# Substitutions in a minibinder against an Emticicia soli 3-coathanger stack protein

The surface covered by the binder was a stretch of strands and connecting loops near the C-terminal end of the target sequence. That sequence came from a 3-coathanger stack domain-containing protein of Emticicia soli and may represent a single domain. All structures and binding effects described here were computed, not measured.

Target sequence: PTTKYLNNPTDNISSGSKTYKVGSTIIANNALENSQVNYQAGNAVVLNAGFEVKAGAVFKAEIKACAN

Starting binder, 94 residues: SRLASLSEAELERYFARIAARMIRRAVRRLRREGELRPGDRVVADLGPLEKLGPNRYRYSFSMTLKRPSGEEERMVVELFLRRDRLPTAIIHRN

Modelled complex:
């Protein structure tokens, strides 16, 4: 039942692989570049103004039960 | 809850609108930052909606920046939906 905020610029991702798993909602306006990123939420993934998938990024958004 | 009631065709159009917004925003950023050069091309590839199983779908799209040199820079987005869970939403906002 956790909401996670991913904010530009603090949570911008410029390399590597990152998975965020939360029980309820991910709310994001951050930028992704040269990375493989997965947002997994039990209820919703909300991509607000400012959210960007830039060159070299592979982004996946899933609604799935939280496995912890 | 609106996603749970959409036909597959409606769902594909819903995701295509999200893709178009993200691509437009990406192109706008490239222009603003001076990263589009003479001769560059931006190519978008949208969908199709793929059924992975009962109540499970994937929608993929990509944008590729092609340089006259032959060099390419690509971004890929995959959106996964399960309609057997409530509530379910993937939302792109301005």
């Amino acid at each position: 039942p956790t909401t996670k905020y991913l904010n530009n610029p603090t949570d911008n991702i410029s390399s590597g692989s990152k998975t965020y798993k939360v029980g309820s909602t991910i709310i994001a306006n951050n930028a992704l570049e040269n990375s493989q990123v997965n947002y997994q939420a039990g209820n919703a993934v909300v991509l607000n103004a400012g959210f960007e998938v830039k060159a070299g990024a592979v982004f996946k958004a899933e609604i799935k039960a939280c496995a912890n | 809850s609106r996603l749970a009631s959409l036909s597959e065709a409606e769902l594909e159009r819903y995701f295509a609108r999200i893709a178009a917004r993200m691509i437009r925003r990406a192109v706008r950023r490239l222009r603003r930052e001076g990263e589009l050069r003479p001769g560059d091309r931006v190519v978008a590839d949208l969908g199709p909606l793929e059924k992975l199983g009962p109540n499970r779908y994937r929608y993929s799209f990509s944008m590729t920046l092609k340089r006259p040199s032959g060099e390419e820079e690509r971004m890929v987005v995959e959106l996964f939906l399960r309609r057997d869970r409530l509530p379910t939403a993937i939302i792109h906002r301005n």

Each step altered the parent sequence, meaning the best design so far, and was compared with it. The starting binder could not be placed reliably on the target.

## 1. V76P

Proline replaced Val76 in the binder's fourth strand, which had no assignable contacts. Computed binding went down, and the placement stayed uncertain. Proline lacks a backbone NH and may have disturbed strand pairing.

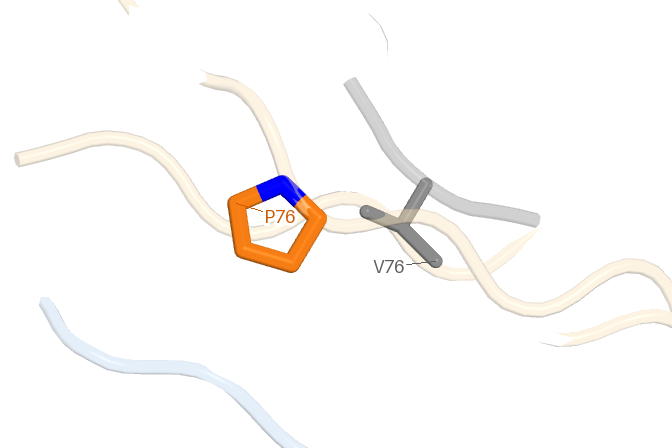
V76P, with the old binder overlaid on the new pose, the old side chain gray, the new one orange and no target residue (otherwise blue) close enough to draw. Only one of the repeated predictions is pictured each time, with dashes for its possible hydrogen bonds; the text follows the consensus of the predictions, so the two can differ.

## 2. V77W

The binder's neighboring Val77, also without a known partner, became tryptophan. This lowered computed binding. No dependable pose emerged to show how the large ring was accommodated.

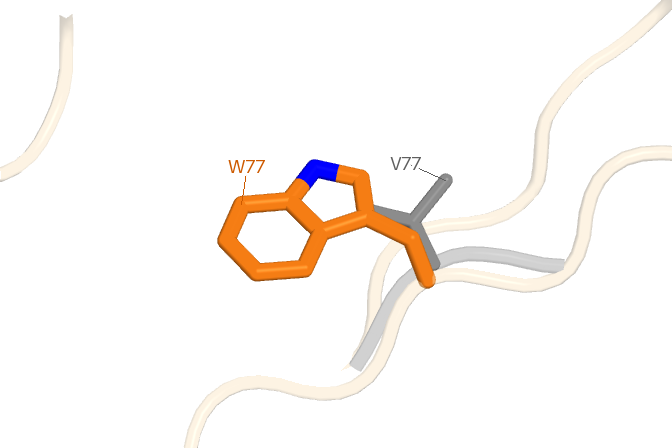
V77W, with the old binder overlaid on the new pose and no target residue nearby.

## 3. R82F

Farther along that strand, Arg82 had no defined contacts and was exchanged for phenylalanine. Computed binding fell. The binder remained unplaced, leaving no structural explanation.

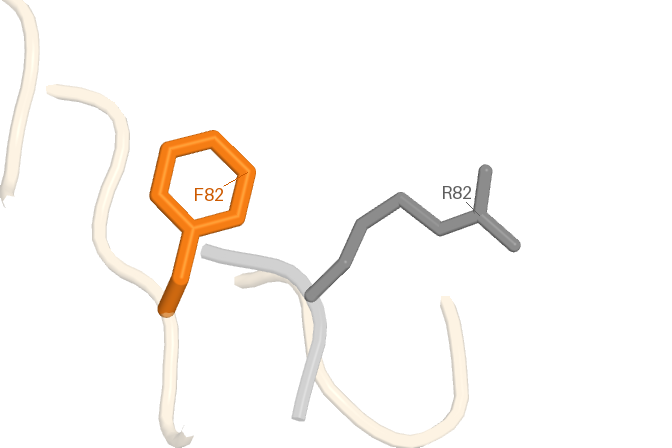
R82F, with the old binder overlaid on the new pose and no target residue in range.

## 4. I90K

Lysine replaced Ile90, a fifth-strand binder residue with no established partner. Computed binding dropped, and the pose was still unresolved. A charge may have been poorly tolerated at this hydrophobic position.

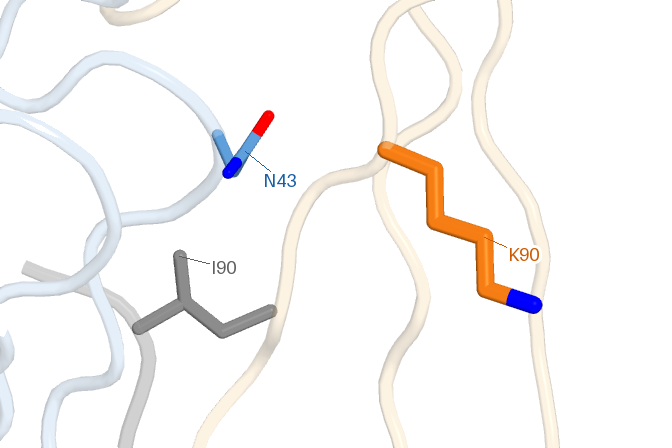
I90K near target Asn43, with the old binder overlaid on the new pose.

## 5. E78D and L79Q

In the binder's fourth strand, Glu78 was shortened to aspartate and Leu79 became polar glutamine; neither had assignable contacts. Together they reduced computed binding. The placement remained unreliable, and their effects could not be separated.

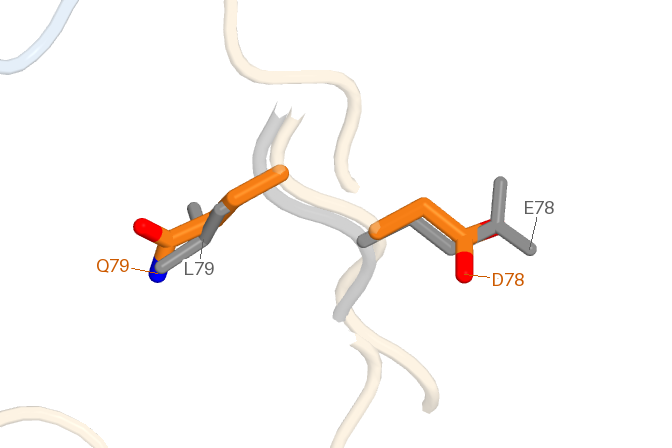
E78D and L79Q, with the old binder overlaid on the new pose and no target residue nearby.

## 6. A26N

Ala26, in the first helix of the still unplaced binder, became asparagine. Computed binding rose sharply, and the variant became the parent sequence.

The binder now had a defined pose, with Asn26 hydrogen-bonded to the backbone of target Val53. An amide side chain can satisfy exposed backbone groups as a methyl cannot, and this probably anchored the helix against the target loop.

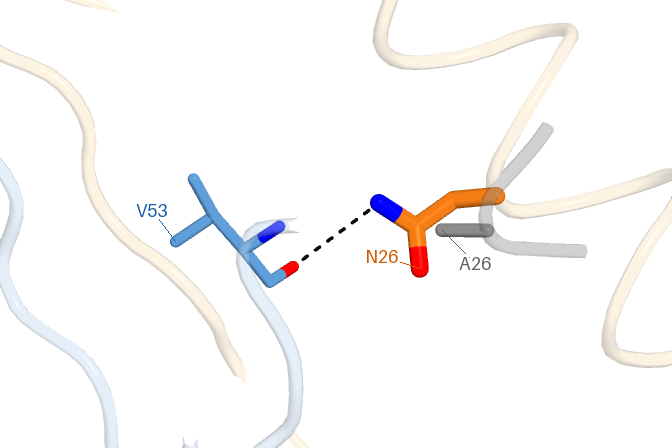
A26N beside target Val53.

## 7. H92L

His92, in the binder's fifth strand, only grazed target Leu47 and was changed to leucine. Computed binding went up, so H92L was carried forward.

Leu92 packed against Leu47, suggesting that an aliphatic side chain suited this nonpolar partner better than imidazole. The gain came although binder Arg25 lost its packing on target Ala49 and binder Arg85 its hydrogen bond to the target Gly42 backbone.

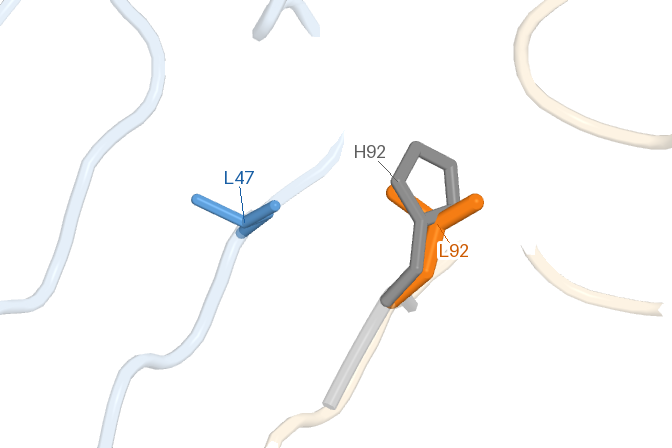
H92L beside target Leu47.

## 8. N94M

The binder's terminal Asn94, in light contact with target Ala49, became methionine. A large fall in computed binding followed.

Met94 merely brushed target Leu47, Asn48 and Phe51. Binder Ile91 gained packing on target Val46, and binder Arg93 a backbone hydrogen bond with target Ala49. These contacts did not explain the loss.

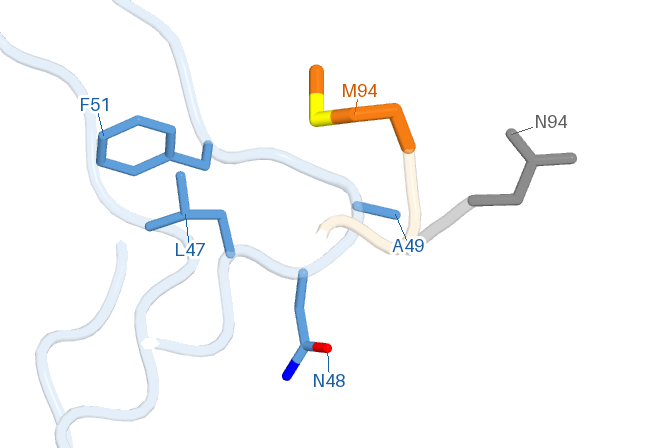
N94M with target Leu47, Asn48, Ala49 and Phe51.

## 9. A9E

Glutamate replaced Ala9, a residue in the binder's first helix with no persistent target contact. Computed binding increased, and A9E joined the parent sequence.

Glu9 made no lasting contact either. Any benefit was presumably indirect, perhaps because a negative charge near the start of a helix can stabilize it.

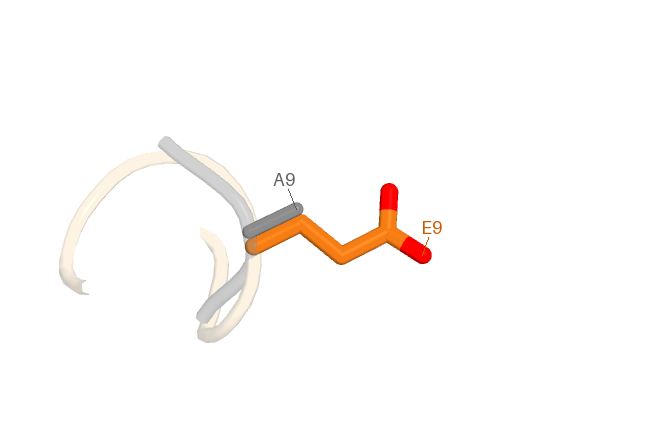
A9E, with no target residue close enough to draw.

## 10. R25Y

Binder Arg25, on the same helix, skimmed the target loop from Asn48 to Phe51 and was replaced by tyrosine. Computed binding went down steeply.

Tyr25 hydrogen-bonded to the target Gly50 backbone and packed on Gly50 and Glu52, while the Arg93–Ala49 backbone bond appeared again. However, binder Met22 lost target Val53, and binder Pro87 lost target Asn43. The rigid ring may have won local contacts by shifting the binder off others.

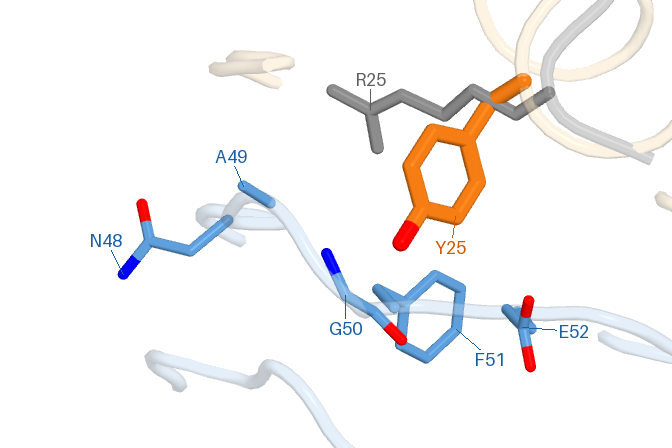
R25Y against the target loop from Asn48 to Glu52.

## 11. I91F

Ile91, in the binder's fifth strand, formed backbone hydrogen bonds with target Val45 and Leu47 and packed on Val46. Changing it to phenylalanine lowered computed binding substantially.

Phe91 kept those contacts, and the Arg93–Ala49 backbone bond formed. The contacts offered no explanation, although the ring may have been too bulky here.

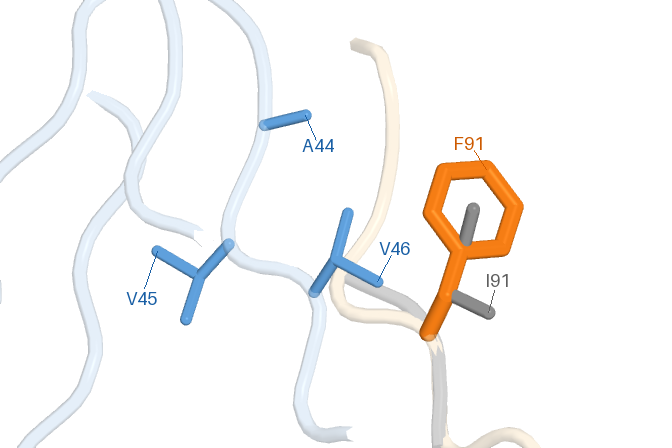
I91F with target Ala44, Val45 and Val46.

## 12. I90L

Binder Ile90, which now packed on target Ile63, was exchanged for its isomer leucine. Computed binding fell markedly.

Leu90 packed on target Val45 instead, and binder Thr88 took up contact with Ile63. As lysine had also fared worse, this position probably depended on isoleucine's branched shape as well as its hydrophobicity.

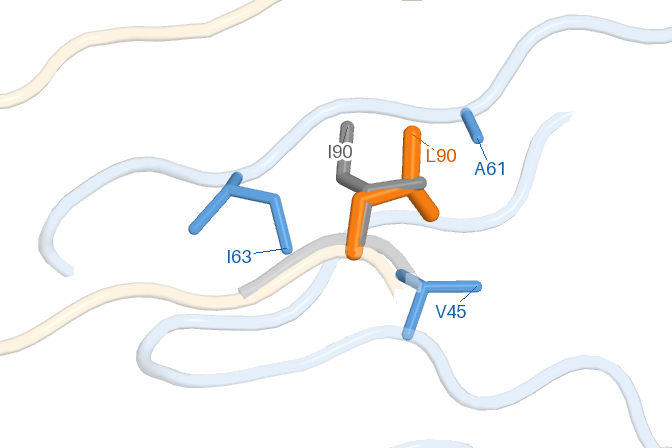
I90L among target Val45, Ala61 and Ile63.

## 13. V77A

Binder Val77, packed against target Val53 and Phe59, was trimmed to alanine. The result was a large drop in computed binding.

Ala77 reached only Phe59, and binder Met22 also lost Val53. New packing of binder Arg29 on target Glu52 and binder Thr88 on target Ile63 did not compensate. Alanine probably underfilled this hydrophobic patch, though the earlier tryptophan result suggested that bulk alone was insufficient.

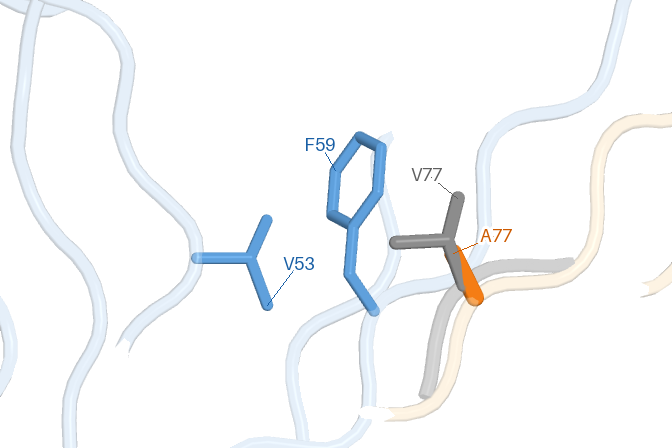
V77A with target Val53 and Phe59.

## 14. N26F and V77D

Binder Asn26, hydrogen-bonded to the target Val53 backbone, became phenylalanine, while binder Val77, packed on Val53 and Phe59, became aspartate. Computed binding went down sharply.

The binder no longer had a reliable pose. Phenylalanine could not supply the side-chain hydrogen bond, and aspartate put a charge where nonpolar packing had been. Either or both could have been responsible.

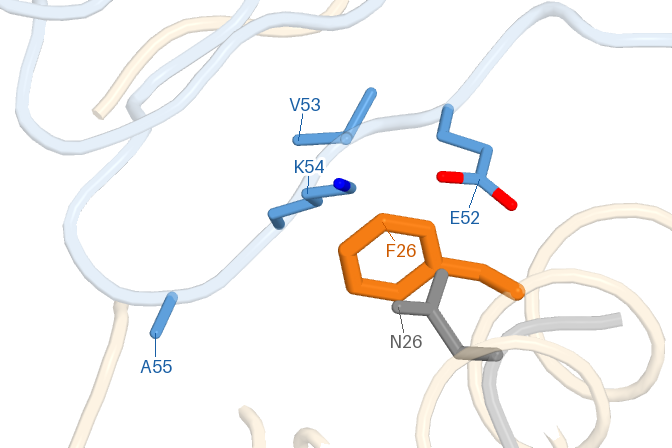
N26F near target Glu52, Val53, Lys54 and Ala55, with the variant overlaid on the earlier design's pose.

## 15. R29E

Arg29, in the binder's first helix, formed a salt bridge with target Glu52 and packed on the like-charged Lys54. Reversing its charge with glutamate cut computed binding greatly.

Glu29 packed against Glu52, probably turning attraction into repulsion. Binder Met22 again lost target Val53, while the Thr88–Ile63 and Arg93–Ala49 contacts appeared. The acidic neighbor seemed to matter more than the basic one.

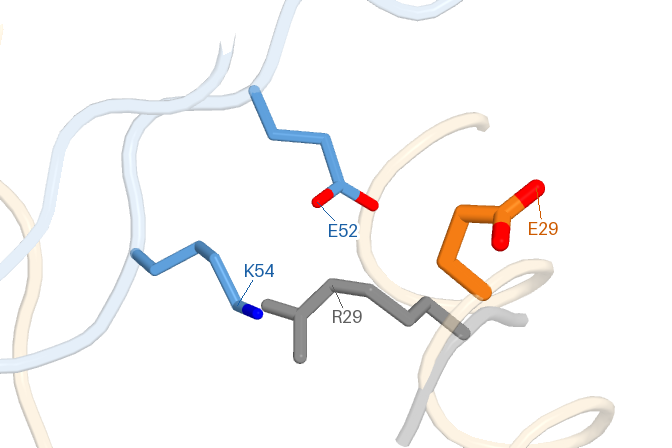
R29E with target Glu52 and Lys54.

## 16. L81A and I91A

Alanine replaced both Leu81, which packed on target Ile63 from the binder's fourth strand, and Ile91, which packed on target Val46 and paired with the Val45 and Leu47 backbones. Computed binding went up, and both substitutions were kept.

Ala81 had no persistent target contact, and Ala91 retained only the backbone bonds. Binder Arg85 and Ala89 gained packing on target Ile63, and binder Ile90 on target Ala61. Backbone bonds from binder Phe80 to target Ile63 and binder Ala89 to target Asn43 were lost, as was binder Pro87's packing on Asn43. Smaller side chains may have let the strands settle differently, but neither substitution could be credited alone.

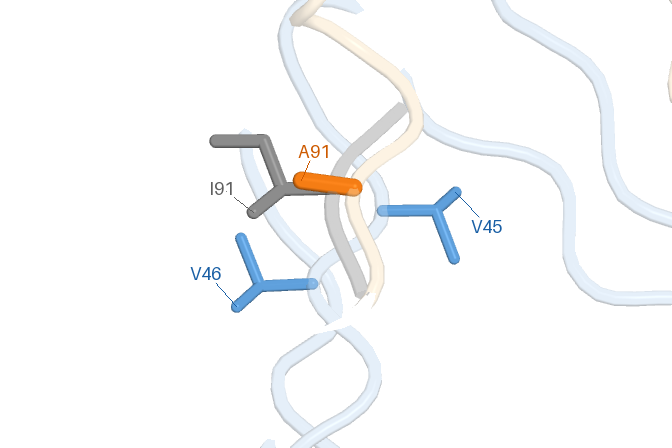
I91A with target Val45 and Val46.

## The final design

The best design carried A9E, A26N, H92L, L81A and I91A. Its computed binding was far above that of the starting binder, and its interface was predicted with confidence.

Final sequence: SRLASLSEEELERYFARIAARMIRRNVRRLRREGELRPGDRVVADLGPLEKLGPNRYRYSFSMTLKRPSGEEERMVVELFARRDRLPTAIALRN

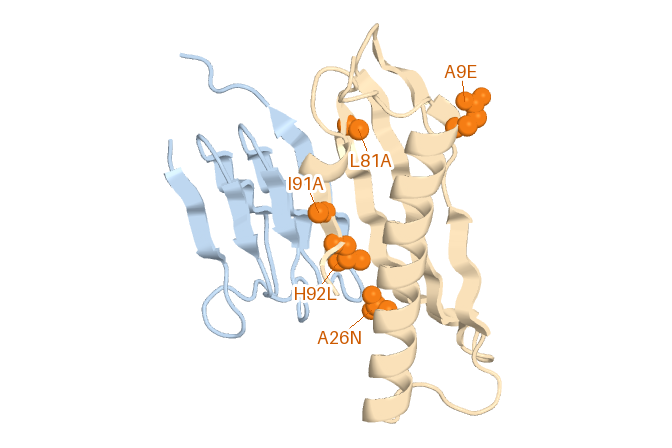
The final complex, with the target pale blue, the binder pale orange and side chains differing from the start as orange spheres.

## What the predictions favored

The predictions favored backbone pairing along two target segments. Binder residues 74, 76, 78 and 80 bonded to the stretch from Gly56 to Ala61, and residues 89, 91 and 93 to Val45 and Leu47. Alanine at 91 was enough for this pairing.

Among binder side chains, the predictions favored a hydrogen-bonding amide at 26 for the target Val53 backbone and a positive charge at 29 for Glu52. They also favored medium-sized aliphatic residues: valine at 77 for Val53 and Phe59, isoleucine at 90 for Ala61 and Ile63, and leucine at 92 for Leu47. Binder Met22 added packing on target Phe51 and Val53, and binder Glu78 a salt bridge to target Lys60, though neither was tested alone.

The predictions argued against proline at binder position 76, aromatic rings at 25 and 91, an acid at 29, methionine at 94, and the tested changes of size, shape or charge at 77 and 90. New local contacts often accompanied lower computed binding, so the favored designs were those in which the helix and both strands fitted the target together.